Antibody Fv variants against an HPr domain-containing protein from Lachnospiraceae

The target is an HPr domain-containing protein from Lachnospiraceae: MKYTIILNSVEDAYSFVDKVEKYDCDVELISGRFHIDAKSLLGVLAMGIRKKMLMLVQDMPCEEIRSDLQRFIA
The starting antibody Fv, with VH called HC and VL called LC below: VH: EVQLVESGGGLVQPGGSLRLSCVASGFTFSKYDMNWVRQAPGKGLEWLSYINKGGDKTYYADSVKGRFTISRDNAKNSMYLQMNSLRAEDTAVYYCVRARSYSKENTPLQTFLSWGQGTLVTVSS VL: DIVMTQSPLSLPVTPGEPASISCRSSQSLDLLGMRLLDWYLQKPGQSPQLLIYLASRRASGVPDRFSGSGSGTDFTLKISRVEAEDVGVYYCMQSYGLPTFGQGTRLEIK

Here is the predicted structure of the unmutated complex.
Amino acid sequence: MKYTIILNSVEDAYSFVDKVEKYDCDVELISGRFHIDAKSLLGVLAMGIRKKMLMLVQDMPCEEIRSDLQRFIA
Amino acid sequence: EVQLVESGGGLVQPGGSLRLSCVASGFTFSKYDMNWVRQAPGKGLEWLSYINKGGDKTYYADSVKGRFTISRDNAKNSMYLQMNSLRAEDTAVYYCVRARSYSKENTPLQTFLSWGQGTLVTVSS
Amino acid sequence: DIVMTQSPLSLPVTPGEPASISCRSSQSLDLLGMRLLDWYLQKPGQSPQLLIYLASRRASGVPDRFSGSGSGTDFTLKISRVEAEDVGVYYCMQSYGLPTFGQGTRLEIK
């Protein structure tokens, strides 16, 4: 599953990673040519804030993870 | 219920060896980085060693490097600390610590989530 | 090693009053907006427990009378109204590098 997300602050990044960490699925963030593990807070912050990123979620727990992350989806 | 249970502490002479064990339950052990931290009687906390979730990356405090070896067996939900060439200043309570890592690149960027009850090591003649 | 310095080392407090503990590091703990500073409480006879992570986030089950703040090299833990159960030793820890702890602050009811 693919979603466009925006993290508007460092606190959004903290919250986003805390939520993603709860799920046993792979989640990637993509910006241009860069792909990073969305469970890595260091990687998420290195990608930057206040810009659109593509989030890829491996397999479904689509209902729960999507609901948890809804406020970041653009 | 997250539990970390240390064992293997006791009285040992200087120059001796001891192997500490930590058995984990209540969480998926193989998904967490692990640490050893000690506390000398009446003193503060001292980090000793780190092992990543896969067991292929380790770090040590200078005070124990070359003498202590951290390892883990994910099939047994266990972590170990092999302590060699023990000295009087190694006398302490030793804690098994579960960590959350903030990086995938084998750096110590982490928070200590859970601590065991500790096991006492006394190094004395 | 990154040196962590706490003050005060001893903190007698009247129940119901606020308390404040300072932690200073020998270098900045900021990395890409992360503030790699945690607070732990060790109650008498117990193992340490996590209170605050990433400078300001409360761990699960920690009452909201505990708050953390600061950035760079200066960090503060505040307890808005001290209760008897808050007695113990408070440690700050950095994990910007290999972990190091402050000396601890012993909070006691006077």
Every structure and every effect on binding described here was computed from models, and none has been tested at the bench. Residues are numbered sequentially along each chain as shown.

1. The first candidate carried HC R100M/S101G, both in CDR-H3, and was predicted to weaken binding relative to the starting design, which remained the incumbent. HC Arg100 had formed a salt bridge with target Asp18, while HC Ser101 only grazed target Glu21. The new side chains could not be placed reliably. Methionine has no charge to offer Asp18, which probably contributed.

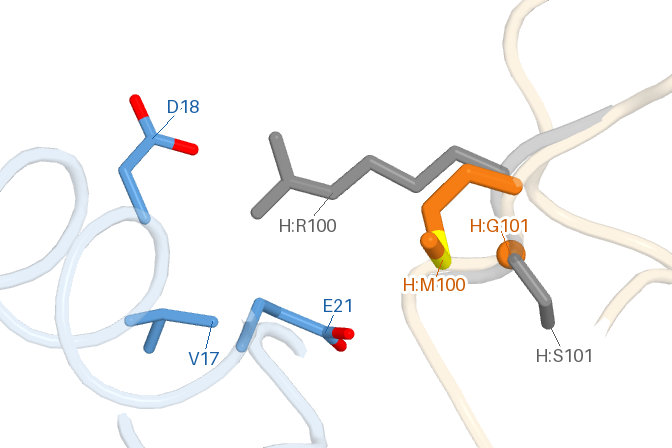
Close-up of HC R100M/S101G laid onto the earlier design's pose, with the old side chains in gray, the new ones in orange and target Val17, Asp18 and Glu21 in blue. In every panel, a dashed line is a polar contact in that particular model; only those that persist from model to model count as bonds in the text.

2. The second candidate paired HC R100G with S103G, again in CDR-H3. It was expected to be a weaker binder than the incumbent and was set aside. In the incumbent, HC Arg100 paired with target Asp18 and HC Ser103 lay against target Leu42. The variant's own pose was too uncertain to read, but glycine has no side chain with which to replace either contact, a likely reason for the loss.

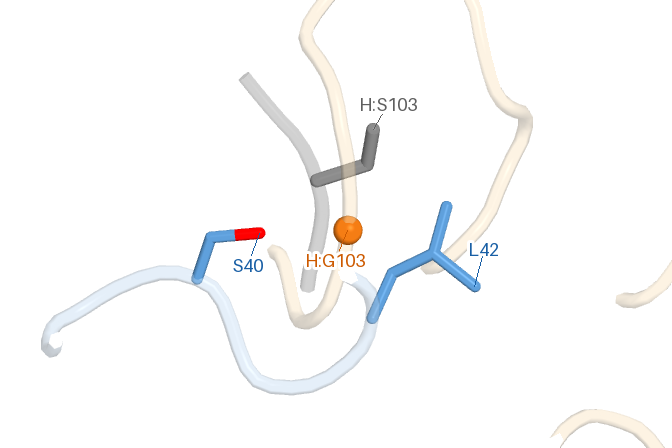
Close-up of HC S103G laid onto the earlier design's pose, with target Ser40 and Leu42.

3. The next candidate combined HC K31R in CDR-H1 with LC G33F in CDR-L1. It was predicted to improve binding and became the incumbent. HC Lys31 had a salt bridge with target Asp24; HC Arg31 bridged both Asp24 and Asp26 and also rested on Asp24 and Cys25, despite sitting near the like-charged Lys39. LC Phe33 kept the backbone hydrogen bond to target Tyr14 and added contact with Val10 and Leu45. Two contacts disappeared: HC Lys104 with Asp37, and LC Leu54 with Tyr14. The added charge pairing and nonpolar contact probably outweighed them, though the two substitutions were not separated.

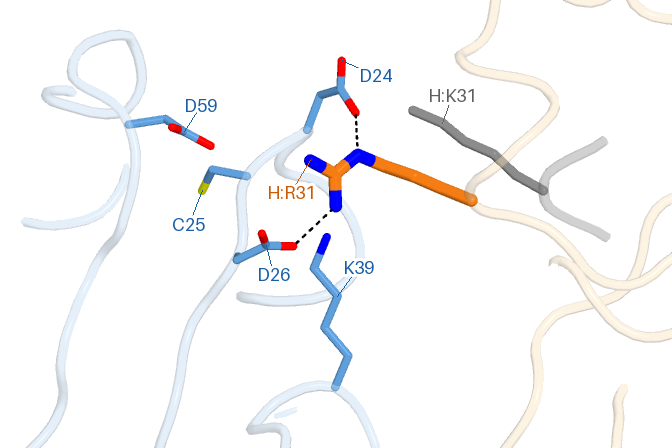
Close-up of HC K31R, with target Asp24, Cys25, Asp26, Lys39 and Asp59.

4. LC M34V, in CDR-L1, and Y53R, in the framework, were then tried together. This candidate was predicted to impair binding, so the incumbent stayed. LC Met34 had been lodged against target Leu41, Leu42 and Leu45, and LC Tyr53 had hydrogen-bonded to Asp18. The model gave no trustworthy position for either replacement. Valine is smaller than methionine and may fill the leucine cluster less well; arginine opposite Asp18 is not an obvious liability, so the contacts leave the result only partly explained.

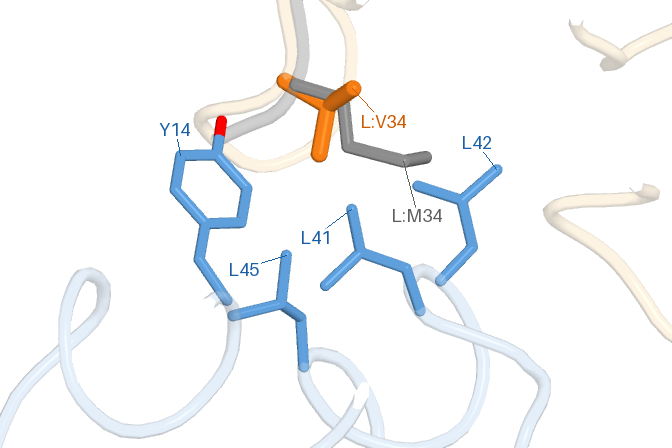
Close-up of LC M34V, with target Tyr14, Leu41, Leu42 and Leu45.

5. With HC L109H in CDR-H3 and LC F33V in CDR-L1, the candidate was expected to be a weaker binder, and it was not carried forward. HC Leu109 had touched target Leu42; HC His109 held no steady contact. LC Val33 still reached Val10 and Leu45 and kept the backbone hydrogen bond to Tyr14. Elsewhere, HC Tyr102 lost a backbone hydrogen bond with Leu41, and LC Leu32 lost its contact with Ala46. Histidine's greater polarity may suit Leu42 poorly, but the smaller LC side chain could also have contributed.

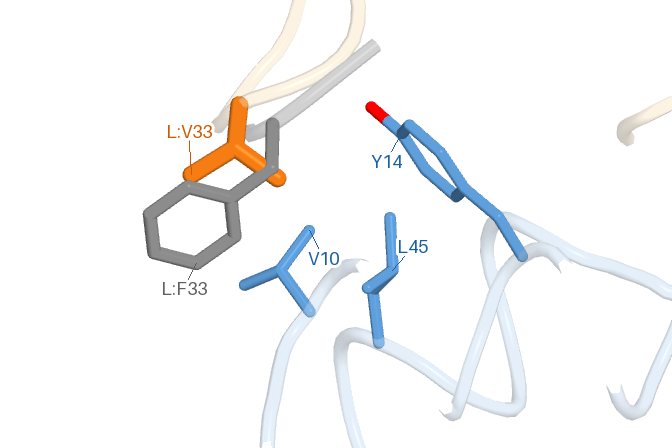
Close-up of LC F33V, with target Val10, Tyr14 and Leu45.

6. Three substitutions came next: HC R31K in CDR-H1, HC G54D in CDR-H2 and LC L32I in CDR-L1. Binding was predicted to weaken, and the incumbent was kept. HC Arg31 had engaged target Asp24, Cys25 and Asp26, LC Leu32 had lain against Leu42, Leu45 and Ala46, and HC Gly54 had made no steady contact. None of the three new side chains was confidently positioned. An aspartate near a region rich in target acids could be unfavorable, but the cause cannot be assigned.

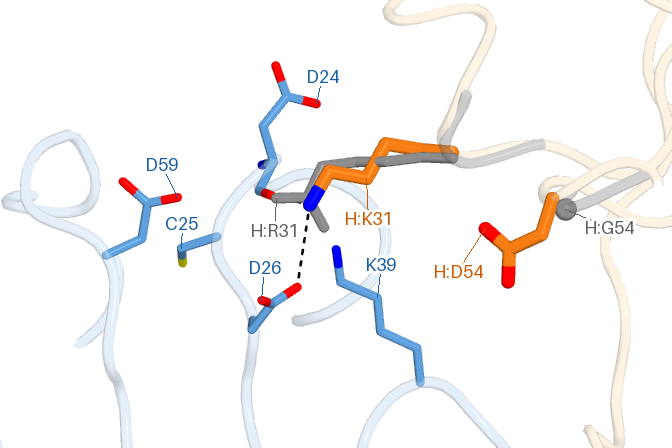
Close-up of HC R31K/G54D, with target Asp24, Cys25, Asp26, Lys39 and Asp59.

7. HC Y32K in CDR-H1 was joined by HC Q110E in CDR-H3. The pair was predicted to strengthen binding, and this candidate became the incumbent. HC Tyr32 had made only slight contact with target Glu21, whereas HC Lys32 formed a salt bridge with it. Position 110 had no steady contact before or after. The new pairing of opposite charges is the likeliest explanation, although Q110E was never tested alone.

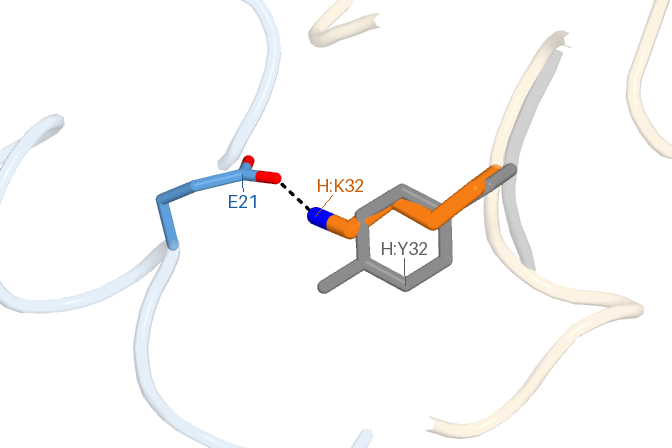
Close-up of HC Y32K, with target Glu21.

8. Combining HC R31K with LC F33G was predicted to impair binding severely, leaving the incumbent in place. HC Lys31 kept a salt bridge with target Asp24 and hydrogen-bonded to its backbone, but no longer bridged Asp26 or rested on Cys25. LC Gly33 retained the backbone hydrogen bond to Tyr14 yet lost the contacts with Val10 and Leu45. HC Lys104 gained contact with Asp37, evidently not enough to compensate. Loss of the large nonpolar side chain at LC 33 may account for much of the drop.

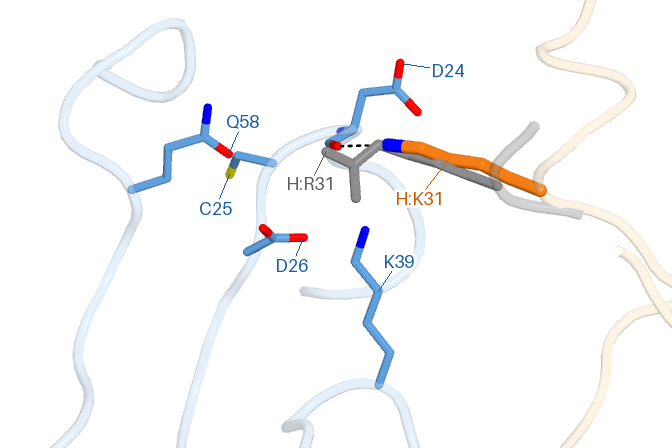
Close-up of HC R31K, with target Asp24, Cys25, Asp26, Lys39 and Gln58.

9. HC R31Y and LC R57H, in CDR-H1 and CDR-L2, made what was expected to be a far weaker binder, and the incumbent held. HC Arg31 had paired with target Asp24 and Asp26, while LC Arg57 had bridged Glu11 and Asp18 and lain against Tyr14. The variant's contacts could not be determined with confidence. Tyrosine is neutral and histidine is largely so at neutral pH, so weakened charge pairing at both sites is a reasonable inference.

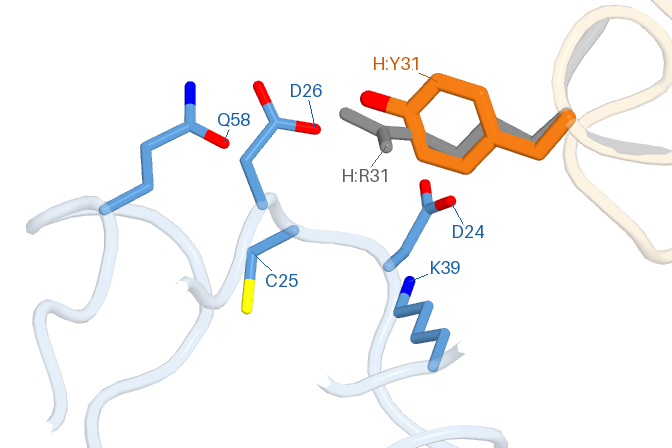
Close-up of HC R31Y laid onto the earlier design's pose, with target Asp24, Cys25, Asp26, Lys39 and Gln58.

10. HC S103D, LC L32K and LC Y53S were introduced together, and predicted binding fell sharply; the candidate was dropped. HC Asp103 settled against target Leu42, which HC Ser103 had only brushed. LC Lys32 kept just a trace of the contact that LC Leu32 had made with Leu42, Leu45 and Ala46. LC Ser53 lost the hydrogen bond and contact with Asp18. HC Arg31 also shifted, gaining a hydrogen bond to the backbone of Asp24 but leaving Cys25. Charged groups placed against a nonpolar patch are a plausible cause.

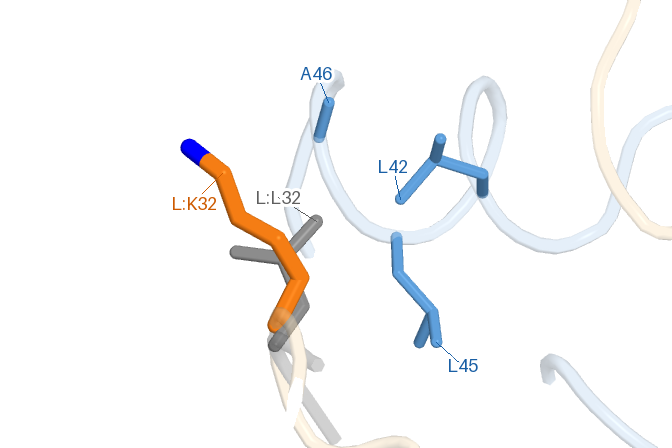
Close-up of LC L32K, with target Leu42, Leu45 and Ala46.

11. This candidate joined HC K104S in CDR-H3 to LC Y53R in the framework and LC Y96L in CDR-L3. It was expected to be a stronger binder and replaced the incumbent. LC Arg53 exchanged tyrosine's hydrogen bond to target Asp18 for a salt bridge, and LC Leu54 regained its contact with Tyr14. HC residue 104 touched the target only lightly before and after, and LC 96 not steadily at all. The new charge pair may have helped, but the three substitutions were not isolated.

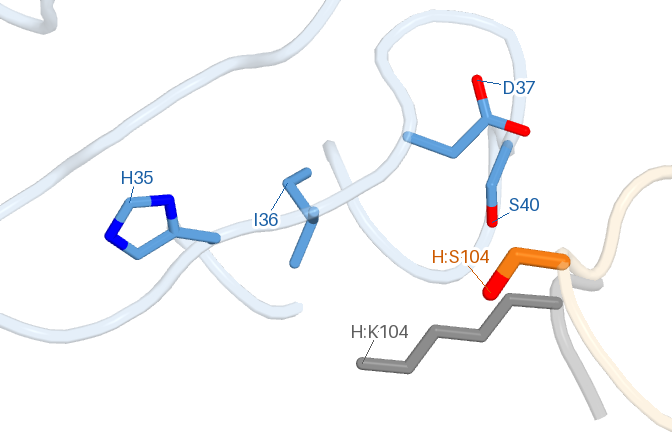
Close-up of HC K104S, with target His35, Ile36, Asp37 and Ser40.

12. HC G54D and LC M34V, tested as a pair, left predicted binding essentially unchanged, and the incumbent was retained. HC position 54 made no steady contact with either residue. LC Val34 stayed against target Leu41 and Leu42 but gave up Leu45, while HC Tyr102 gained contact with Leu42. That exchange of nonpolar contacts may explain the near balance.

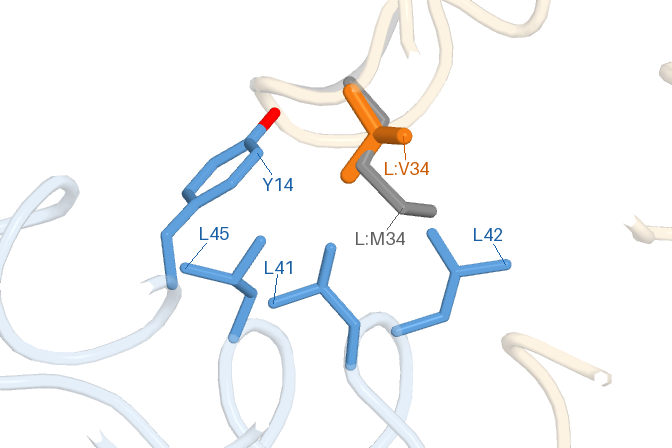
Close-up of LC M34V, with target Tyr14, Leu41, Leu42 and Leu45.

13. The next candidate held HC Y102F, HC S104N and LC L32H. It was predicted to bind much more weakly, so the incumbent survived. HC Tyr102 had made backbone hydrogen bonds with target Ser40, Leu41 and Leu42, and its side chain had rested on Leu41. HC Ser104 was peripheral; LC Leu32 had covered Leu42 and Ala46. No dependable pose emerged for the replacements. Histidine's polarity may be unwelcome at LC 32, though that is only one of three possible causes.

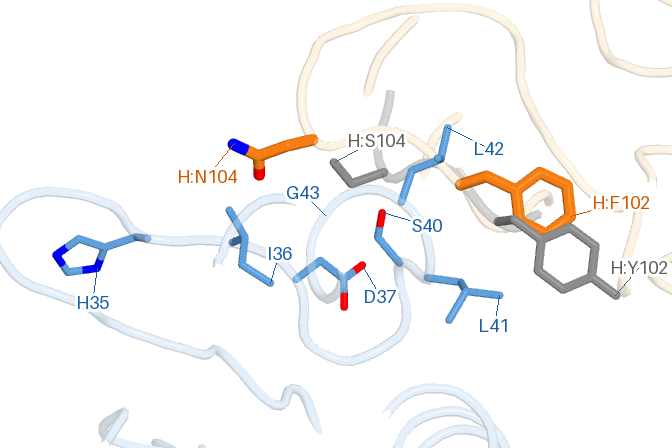
Close-up of HC Y102F/S104N, with target His35, Ile36, Asp37, Ser40, Leu41, Leu42 and Gly43.

14. HC Y102F returned, now with HC L109F, and a large loss in binding was again predicted. The incumbent was unchanged. HC Tyr102 had the same backbone hydrogen bonds and Leu41 contact as before, and HC Leu109 only skimmed target Leu42. The variant's placement was unclear. Phenylalanine keeps the aromatic ring and lacks only the hydroxyl, for which no target contact was seen, so the contacts do not explain the size of the effect.

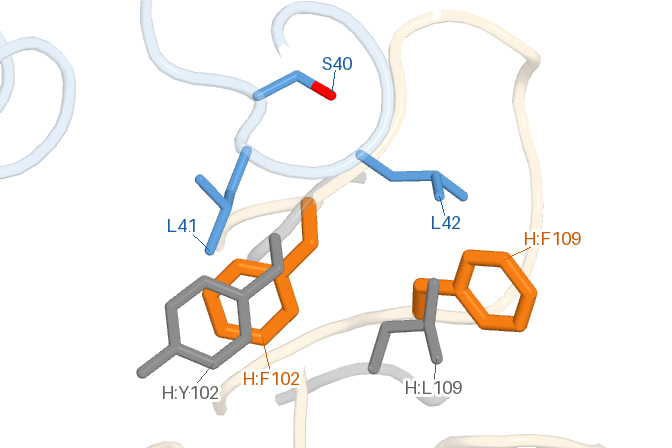
Close-up of HC Y102F/L109F, with target Ser40, Leu41 and Leu42.

15. Substituting HC T28Y, HC Y102E and LC F33D together was predicted to impair binding greatly, and the candidate was rejected. HC Thr28 had hydrogen-bonded to target Asp24, HC Tyr102 had rested on Leu41, and LC Phe33 had covered Val10 and Leu45. The new side chains had no reliable placement. Putting negative charge where two aromatic residues had met nonpolar ones is probably unfavorable.

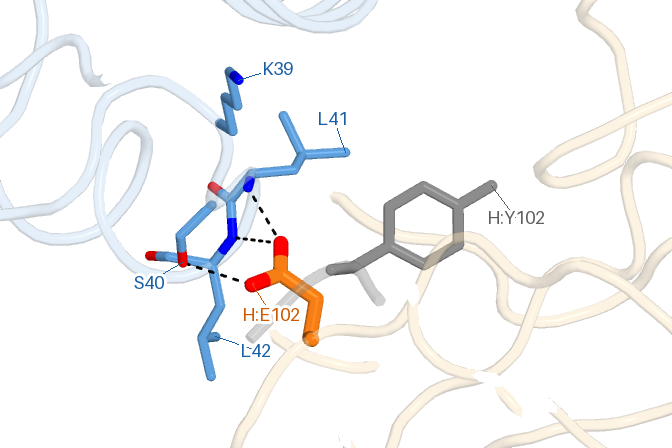
Close-up of HC Y102E, with target Lys39, Ser40, Leu41 and Leu42.

16. HC R31K was combined with LC R53Y, and the result was expected to be a weaker binder than the incumbent, which stayed. HC Lys31 kept the salt bridge with target Asp26 and hydrogen-bonded to the backbone of Asp24, but lost its contact with Cys25. LC Tyr53 replaced a salt bridge to Asp18 with a hydrogen bond, and LC Leu54 let go of Tyr14. Tyrosine's lack of positive charge opposite Asp18 may be part of the reason.

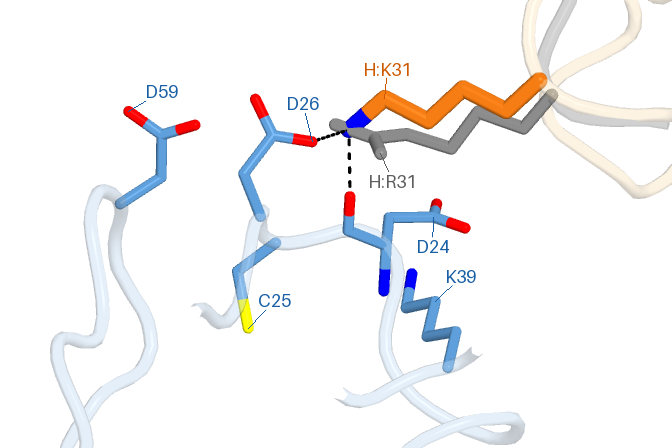
Close-up of HC R31K, with target Asp24, Cys25, Asp26, Lys39 and Asp59.

17. The last candidate brought together HC R31K, HC S104T and LC F33A, and was predicted to weaken binding. HC Lys31 hydrogen-bonded to the backbone of target Asp24 but lost the salt bridge with Asp26. HC Thr104 touched Asp37 and Ser40 as lightly as serine had. LC Ala33 still met Val10 and Leu45 and kept the backbone hydrogen bond to Tyr14, though its smaller side chain probably covers less nonpolar surface.

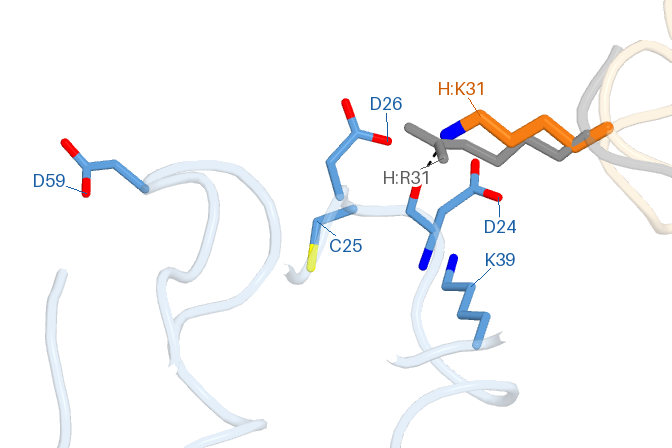
Close-up of HC R31K, with target Asp24, Cys25, Asp26, Lys39 and Asp59.

The incumbent from candidate 11 therefore finished as the overall best. It is predicted to bind far more strongly than the starting design, with moderate confidence in its modeled interface.
The final design: VH: EVQLVESGGGLVQPGGSLRLSCVASGFTFSRKDMNWVRQAPGKGLEWLSYINKGGDKTYYADSVKGRFTISRDNAKNSMYLQMNSLRAEDTAVYYCVRARSYSSENTPLETFLSWGQGTLVTVSS VL: DIVMTQSPLSLPVTPGEPASISCRSSQSLDLLFMRLLDWYLQKPGQSPQLLIRLASRRASGVPDRFSGSGSGTDFTLKISRVEAEDVGVYYCMQSLGLPTFGQGTRLEIK

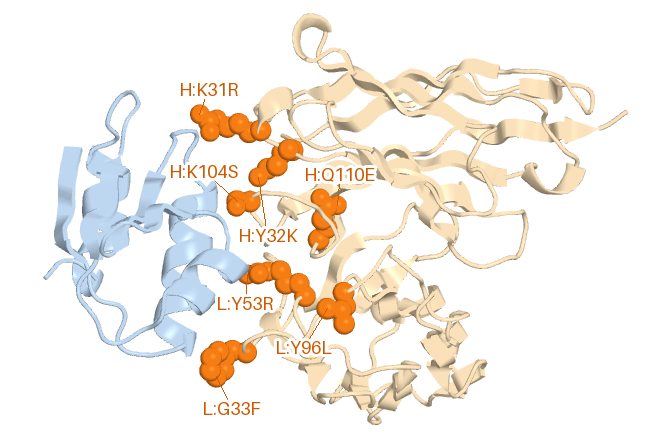
The whole final complex, with the target in pale blue, the binder in pale orange and the side chains that differ from the start as orange spheres.

The predictions favor a binder that sets positive charge against the target's acids and nonpolar side chains against its greasy patch. On the acidic side, arginine at HC 31 faces Asp24 and Asp26, lysine at HC 32 meets Glu21, and arginines at HC 100, LC 53 and LC 57 serve Asp18, with LC 57 also reaching Glu11. Every candidate that replaced HC Arg31, even with lysine, was predicted to do worse, but always alongside other substitutions.

On the nonpolar side, LC 33 favors a large aromatic residue near Val10 and Leu45; valine, alanine, glycine and aspartate all appeared in weaker candidates. LC 32 favors leucine over the isoleucine, lysine or histidine tried there. LC 34 seems to accept methionine or valine, depending on context. HC Tyr102 is best left alone, although the reason remains unclear for phenylalanine.

What to avoid is acid or polarity against the leucines, and neutral residues where a salt bridge is available. Because every candidate changed at least two positions, these remain tendencies rather than isolated effects.